Antibody Fv designs against a DUF721 domain-containing protein

The binder covers a mostly helical surface of a DUF721 domain-containing protein from a candidate division Zixibacteria bacterium, where hydrophobic side chains lie among charged and polar ones. All structures and binding outcomes here are computational estimates, and none has been measured.

Target: MAREPEKIGGLIAGYLDKLGFSSRLGKQEAVLHWSEIVGPRIAQETQAVRIDGDTLVVKVTQAAWRQQLSFLKGELLAKLDSKLEKGCIKDIRFI

Starting Fv: VH: EVQLQQSGPELEKPGASVKISCMASGYTLTMYEMNWVKQSNGKSLEWIGNILLNIGNTRYNQKFKDKATLTVDKSSSTAYMQLKSLTSEDSAVYYCARTRIGFDDSHYFDYWGQGTSVTVSS VL: DIVMTQSPATLSVTPGDRVSLSCRASQSVSRYLHWYQQKSHESPRLLIKYASQSVIPSRFSGSGSGSDFTLSINSVEPEDVGVYYCQNAISSVYTFGSGTKLEIK

Modelled complex:
């Protein structure tokens, strides 16, 4: 899945951008590049698993880390906006 | 103002254990890890490990996992490091220092405790 | 572990000199490198974060990325005497260089 979209993604992304579909590809970048976006410390405790609408679903390895990550949600959303197309991800749900 | 206040000097015999403390004040602890750093011979710096103050989660440098145990008392905002089975090679100054959990403004030691000298006599 | 190699071990200078301290990582640390100053009988103090971001306006500046880094002191003053350390922050194990001792002739 990830490899094939990357291989043809440039051509498809260019076409989708013209049609206003770039948000969809931006959302997939959040899942595919989660560790790069959040850095090694947070990546050790989390895994981005899917997108539900405009909400990124993130699995957390320890329940106590969900509380810790809620304090970081604003920064996480800002970081996603800086790395992806603005507005792609509007919320994060920790499971 | 941010302060990291460490416990006083320790003089111990080989084979003993010692527990040193670092009391944090002047900031909201929820986003910070407390790190421990060993300074040998007045120069060599080694990272021992850290503990996330809010939840007690720890990370260790593999070199120290059988030597040091990190804990926290959340109610007193105090981190602890216990060193066991002391030898003369454990004689050093030990610092606590904080890092923020985060992204682009994190992972550096912005405030340090004053240091705790541990001397292990032969 | 990423080994941080600093040179020279000791640097003896005259006040007013412009000096450069070297730090080399055994593998790339990107920009995740920080510099500290430790004066005699004091704790280390953060000077430079992320290779080049000065913590306070000062005569200290940092440069480099990847595996080769430099701390520069524009015009050395007597209060700059101390040991300077670089620190790797990219890996799960933070490592420090061996330090460069700066002293005044």

Numbering is sequential along each chain shown. Binder residues are marked heavy or light, and unmarked three-letter residues belong to the target. The baseline is the best design so far, initially the starting Fv.

Carrying heavy isoleucine 55 to threonine and heavy arginine 100 to histidine, the binder is predicted to bind worse than the baseline. The isoleucine rests against Ala64 and Trp65, and the arginine forms a salt bridge with Glu75. The variant has no reliable pose, so lost hydrophobic contact and lost charge both remain possible causes.

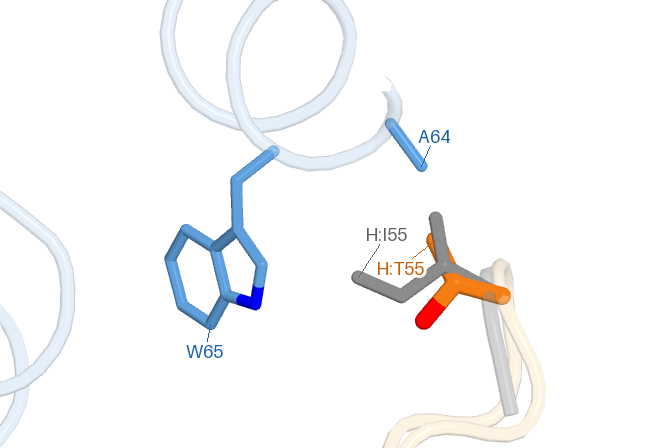
Heavy isoleucine 55 to threonine, overlaid on the earlier pose near Ala64 and Trp65, with the old side chain gray, the new one orange and target residues blue. In every panel, a dashed line is a polar contact in that particular model; some don't hold up in repeat predictions, and the text doesn't count them.

Per the model, heavy arginine 59 to glutamine moves binding neither up nor down. The CDR-H2 arginine packs against Arg41 despite their like charges, whereas glutamine hydrogen bonds to Gln44. Relief from repulsion may offset the lost packing.

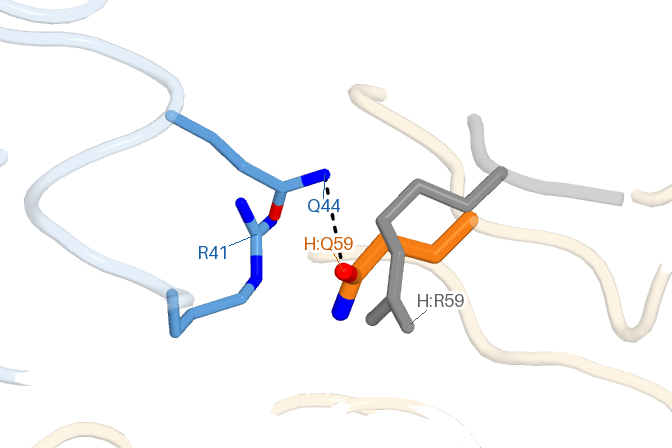
Heavy arginine 59 to glutamine, with Arg41 and Gln44.

For heavy glycine 102 to serine, the computed call is neutral. Glycine in CDR-H3 only grazes Ile42, and serine adds a hydrogen bond to Glu75, perhaps worth little more than the bonds to water it replaces.

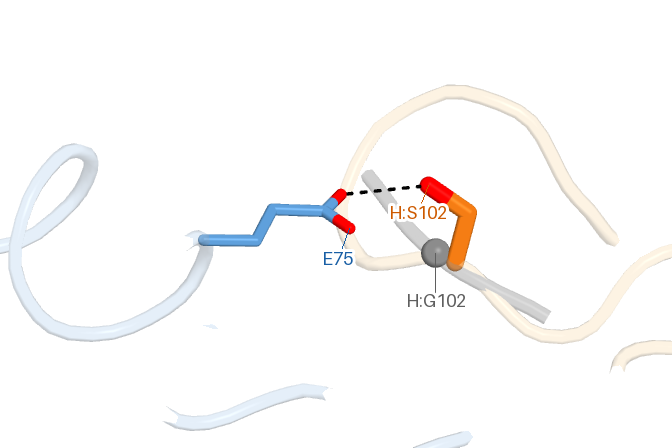
Heavy glycine 102 to serine, with Glu75.

When heavy leucine 52 to phenylalanine and heavy asparagine 54 to aspartate are introduced, the modelled complex is about as tight as the baseline. Phenylalanine takes over the packing on Trp65 and Gln68, and aspartate keeps the hydrogen bond to Gln68. Packing around Gln68 grows while its bond to the heavy Thr30 backbone disappears, possibly an even trade.

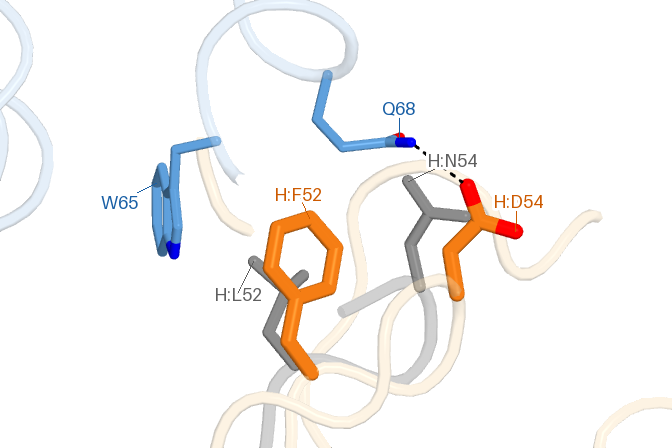
Heavy leucine 52 to phenylalanine and asparagine 54 to aspartate, with Trp65 and Gln68.

With heavy arginine 59 to lysine and heavy isoleucine 101 to leucine, the binder is expected to bind like the baseline. Leucine extends the Trp65 contact to Gln68 and Leu72, but lysine leaves Arg41 and merely brushes Gln44, and heavy Asn57 loses its hydrogen bond to Gln62.

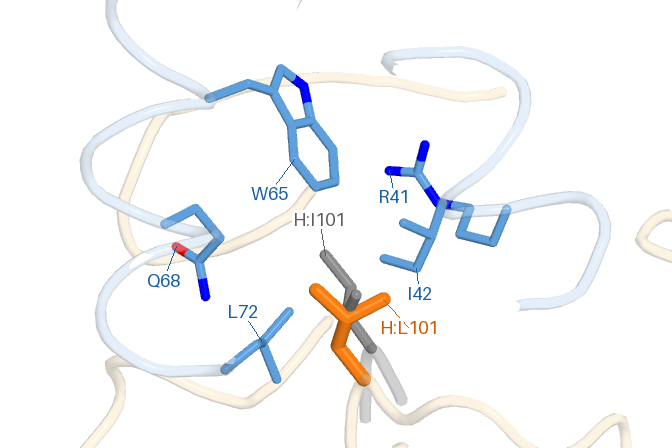
Heavy isoleucine 101 to leucine, with Arg41, Ile42, Trp65, Gln68 and Leu72.

After heavy leucine 52 to valine, heavy arginine 100 to serine, heavy aspartate 104 to serine and light serine 92 to phenylalanine, predicted binding falls. The serines cannot reproduce the salt bridges to Glu75 and Lys79, valine has less reach toward Trp65, and phenylalanine adds bulk near Gln44. With no dependable pose, the blame cannot be divided.

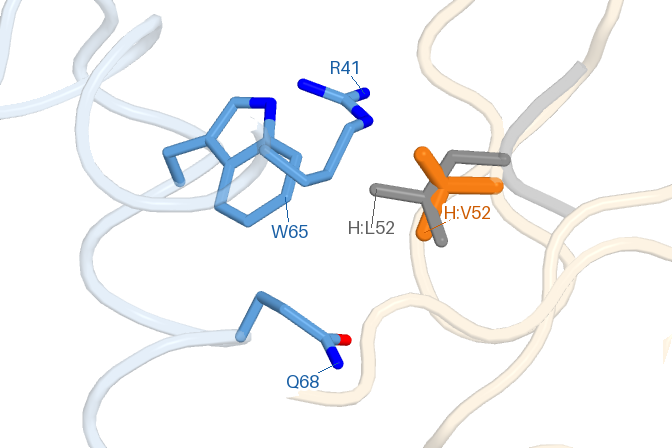
Heavy leucine 52 to valine, with Arg41, Trp65 and Gln68.

Light serine 92 to glycine is neutral in the prediction. This CDR-L3 serine hardly reaches Gln44, so its hydroxyl probably contributes little, though the variant's pose is uncertain.

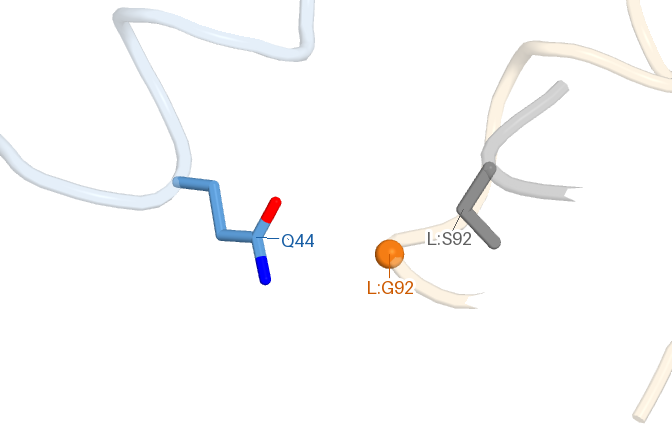
Light serine 92 to glycine, with Gln44.

When heavy histidine 107 becomes glutamate, the predicted complex is tighter, and this design becomes the baseline. Both side chains pack against Arg41 from CDR-H3. No new salt bridge appears, but a negative charge beside that arginine plausibly suits it better than a mostly neutral ring.

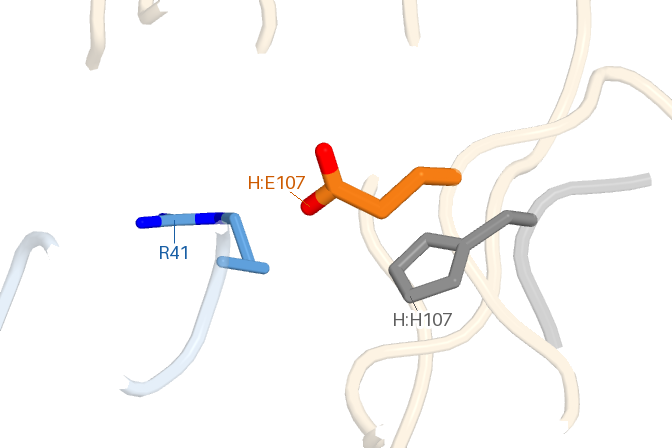
Heavy histidine 107 to glutamate, with Arg41.

Carrying heavy leucine 52 to tyrosine and light serine 92 to asparagine, the binder is predicted to bind far worse than the baseline. The leucine lies on Trp65 and Gln68, while the serine is peripheral. No trustworthy pose emerges to show what either replacement does.

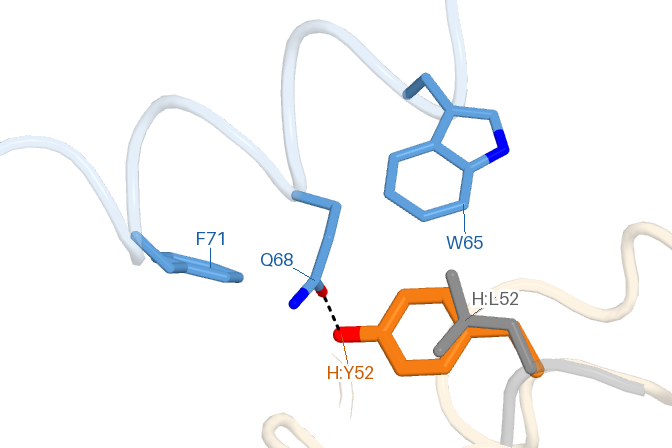
Heavy leucine 52 to tyrosine, with Trp65, Gln68 and Phe71.

Modelled binding drops after light tyrosine 32 to glutamine. The CDR-L1 ring packs on Pro40, a favorable partner for aromatics, and glutamine finds no lasting contact. Heavy Arg59 also loses a hydrogen bond to Gln44, and heavy Glu107 its packing on Arg41, suggesting that the ring steadies this side of the interface.

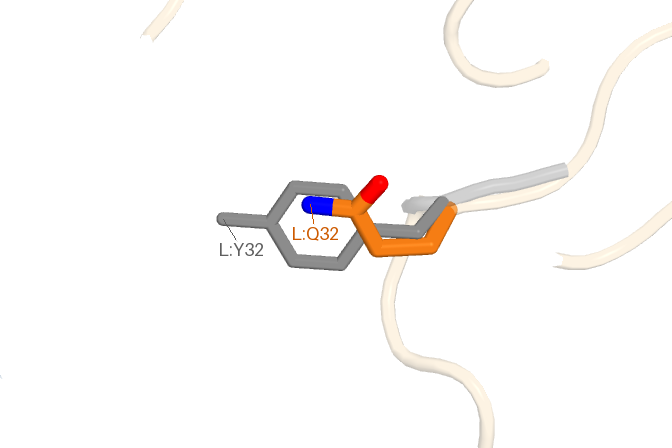
Light tyrosine 32 to glutamine, with the old binder overlaid on the new pose and no target residue close enough to draw.

For heavy leucine 52 to tyrosine alone, the computed call is strongly unfavorable, enough to account for the earlier paired result. Phenylalanine is tolerated against Trp65 and Gln68, so the added hydroxyl may be crowded or buried without a partner. The pose is too uncertain to confirm this.

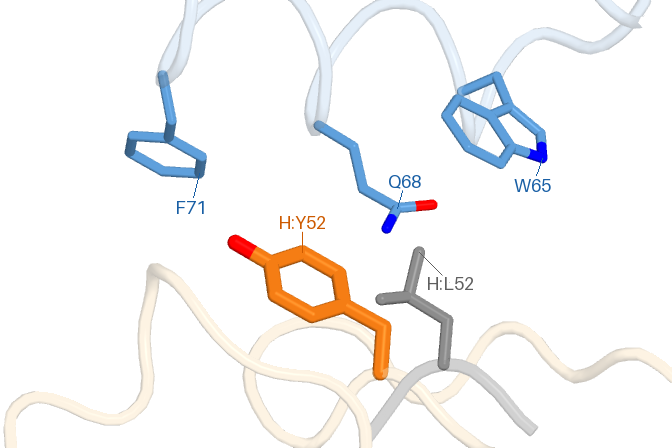
Heavy leucine 52 to tyrosine, with Trp65, Gln68 and Phe71.

When heavy glutamate 33 to glutamine, glycine 102 to phenylalanine, aspartate 104 to glycine and glutamate 107 to tyrosine are combined, the predicted complex is much weaker. They remove the acids facing Arg41 and Lys79 and put a large ring near Val38 and Ile42. Lost charge pairing or crowding could be responsible, but no convincing pose results.

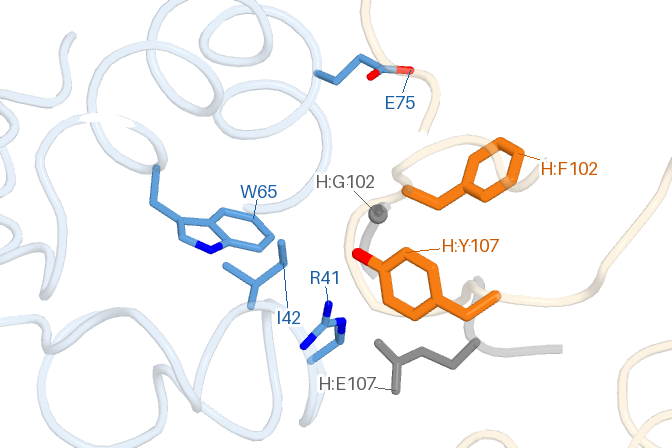
Heavy glutamate 107 to tyrosine and glycine 102 to phenylalanine, with Arg41, Ile42, Trp65 and Glu75.

With heavy asparagine 57 to glutamine and light alanine 89 to serine, the binder is predicted to bind better, and both changes enter the baseline. Asparagine now only skims Gln62 and Trp65, whereas the longer glutamine hydrogen bonds to Arg41, Glu45 and Trp65. Light position 89 stays marginal at Pro40, and heavy Asp105 comes near the like-charged Glu75. Glutamine's network is the likelier source of the gain, though it is not tested alone.

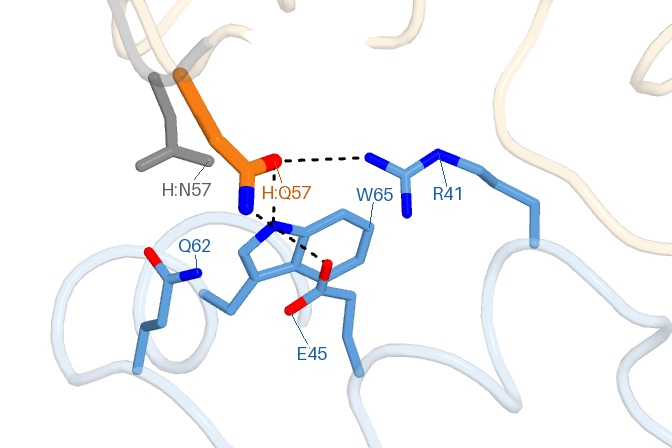
Heavy asparagine 57 to glutamine, with Arg41, Glu45, Gln62 and Trp65.

Per the model, binding falls sharply after heavy glutamate 33 to aspartate. The salt bridge from CDR-H1 to Arg41 survives, but heavy Ile101 loses its packing on Ile42. A shorter acid may hold the bridge only by disturbing the nearby fit, though the contacts hardly explain so large a loss.

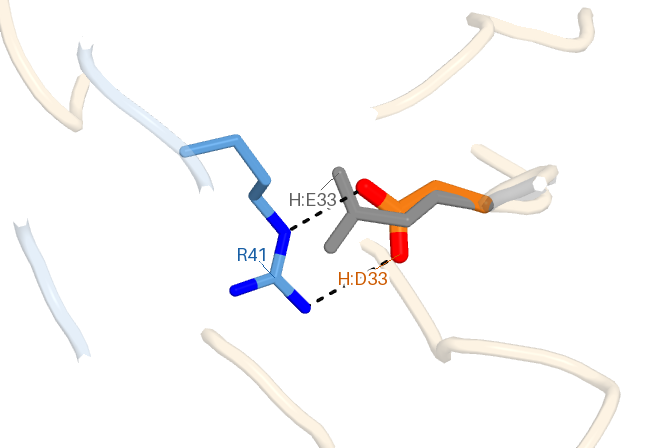
Heavy glutamate 33 to aspartate, with Arg41 and the old binder overlaid on the new pose.

Heavy isoleucine 55 to glycine is predicted to be unfavorable. The packing on Ala64 vanishes, and heavy Gln57 loses its bonds to Arg41 and Glu45, although heavy Phe103 gains contact with Leu72. The isoleucine probably helps hold CDR-H2 in place, which would also fit the earlier threonine design.

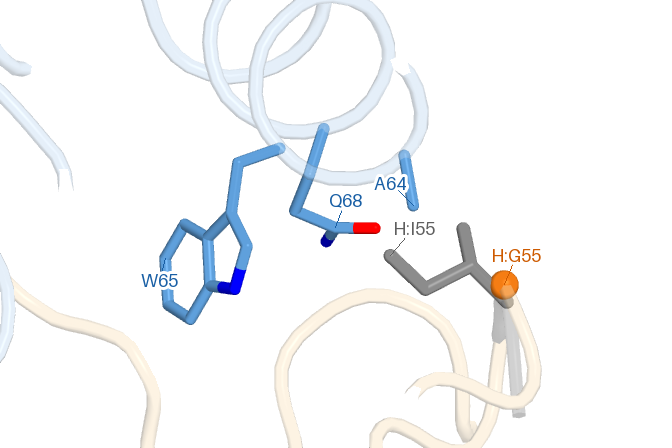
Heavy isoleucine 55 to glycine, with Ala64, Trp65 and Gln68.

When heavy glutamine 57 to tyrosine, arginine 59 to glycine, isoleucine 101 to tyrosine and phenylalanine 103 to methionine are introduced, the modelled complex is far weaker. The pose shifts. Heavy Tyr57 bonds to Gln44 and Glu45 but not Arg41 or Trp65, the glycine loses touch with the target, and heavy Tyr101 gives up Ile42 for Arg41 and Leu72. Methionine keeps the phenylalanine's partners, and heavy Glu107 gains a salt bridge to Arg41, so plentiful contacts seem unable to make up for the altered fit.

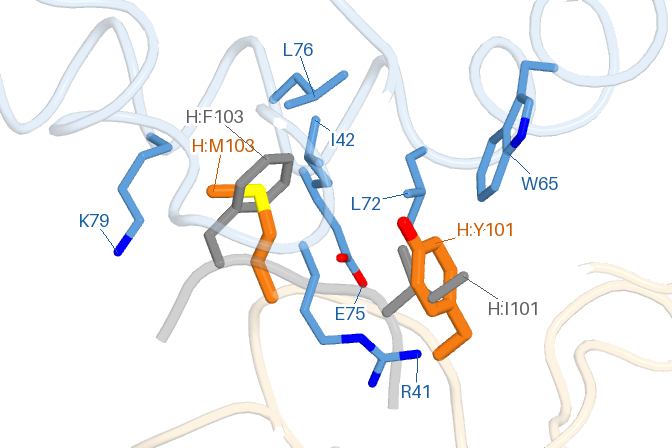
Heavy phenylalanine 103 to methionine and isoleucine 101 to tyrosine, with Arg41, Ile42, Trp65, Leu72, Glu75, Leu76 and Lys79.

Carrying heavy leucine 52 to phenylalanine, heavy asparagine 54 to serine, heavy aspartate 104 to isoleucine and light serine 89 to threonine, the binder is predicted to bind better, and all are kept. Phenylalanine and serine preserve the contacts with Trp65 and Gln68, and threonine remains at the fringe of Pro40. Isoleucine gives up the Lys79 salt bridge but packs on Glu75, which now hydrogen bonds to the backbone of heavy positions 103 and 104. Heavy Asp105 no longer sits near Glu75. Better seating of CDR-H3 may explain the gain, but no change is isolated.

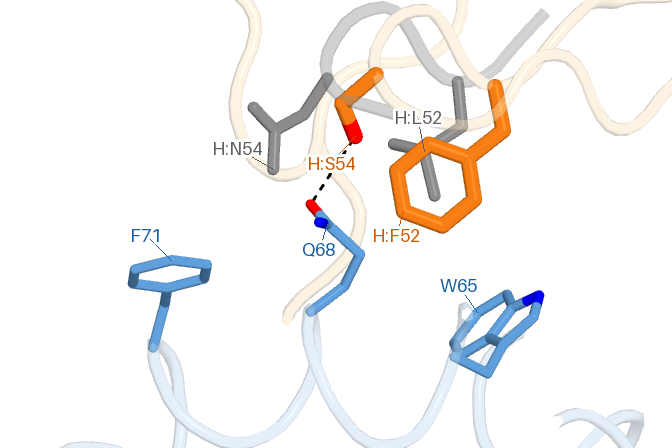
Heavy leucine 52 to phenylalanine and asparagine 54 to serine, with Trp65, Gln68 and Phe71.

This design is the best overall, predicted to bind far better than the start, with a moderately confident interface. It differs by heavy Phe52, Ser54, Gln57, Ile104 and Glu107 and light Thr89.

Final Fv: VH: EVQLQQSGPELEKPGASVKISCMASGYTLTMYEMNWVKQSNGKSLEWIGNIFLSIGQTRYNQKFKDKATLTVDKSSSTAYMQLKSLTSEDSAVYYCARTRIGFIDSEYFDYWGQGTSVTVSS VL: DIVMTQSPATLSVTPGDRVSLSCRASQSVSRYLHWYQQKSHESPRLLIKYASQSVIPSRFSGSGSGSDFTLSINSVEPEDVGVYYCQNTISSVYTFGSGTKLEIK

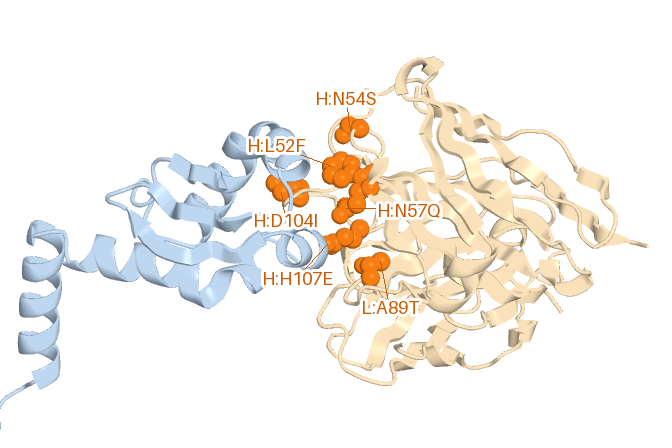
The final complex, with the target pale blue, the binder pale orange and side chains that differ from the start as orange spheres.

The predictions favor surrounding Arg41 with glutamates at heavy 33 and 107 and a glutamine at heavy 57 that also reaches Glu45 and Trp65. The patch around Ala64, Trp65 and Gln68 suits hydrophobic residues at heavy 52, 55 and 101, with a small hydrogen-bonding side chain at heavy 54. Pro40 favors an aromatic ring at light 32. The best design also keeps heavy Arg100 paired with Glu75 and heavy Phe103 against Val38, Glu75, Leu76 and Lys79, though neither is tested alone. The salt bridge to Lys79 appears dispensable, and heavy 59, heavy 102 and light 92 tolerate modest changes. The predictions argue against tyrosine at heavy 52, a shorter acid at heavy 33, glycine at heavy 55 and glutamine in place of the ring at light 32.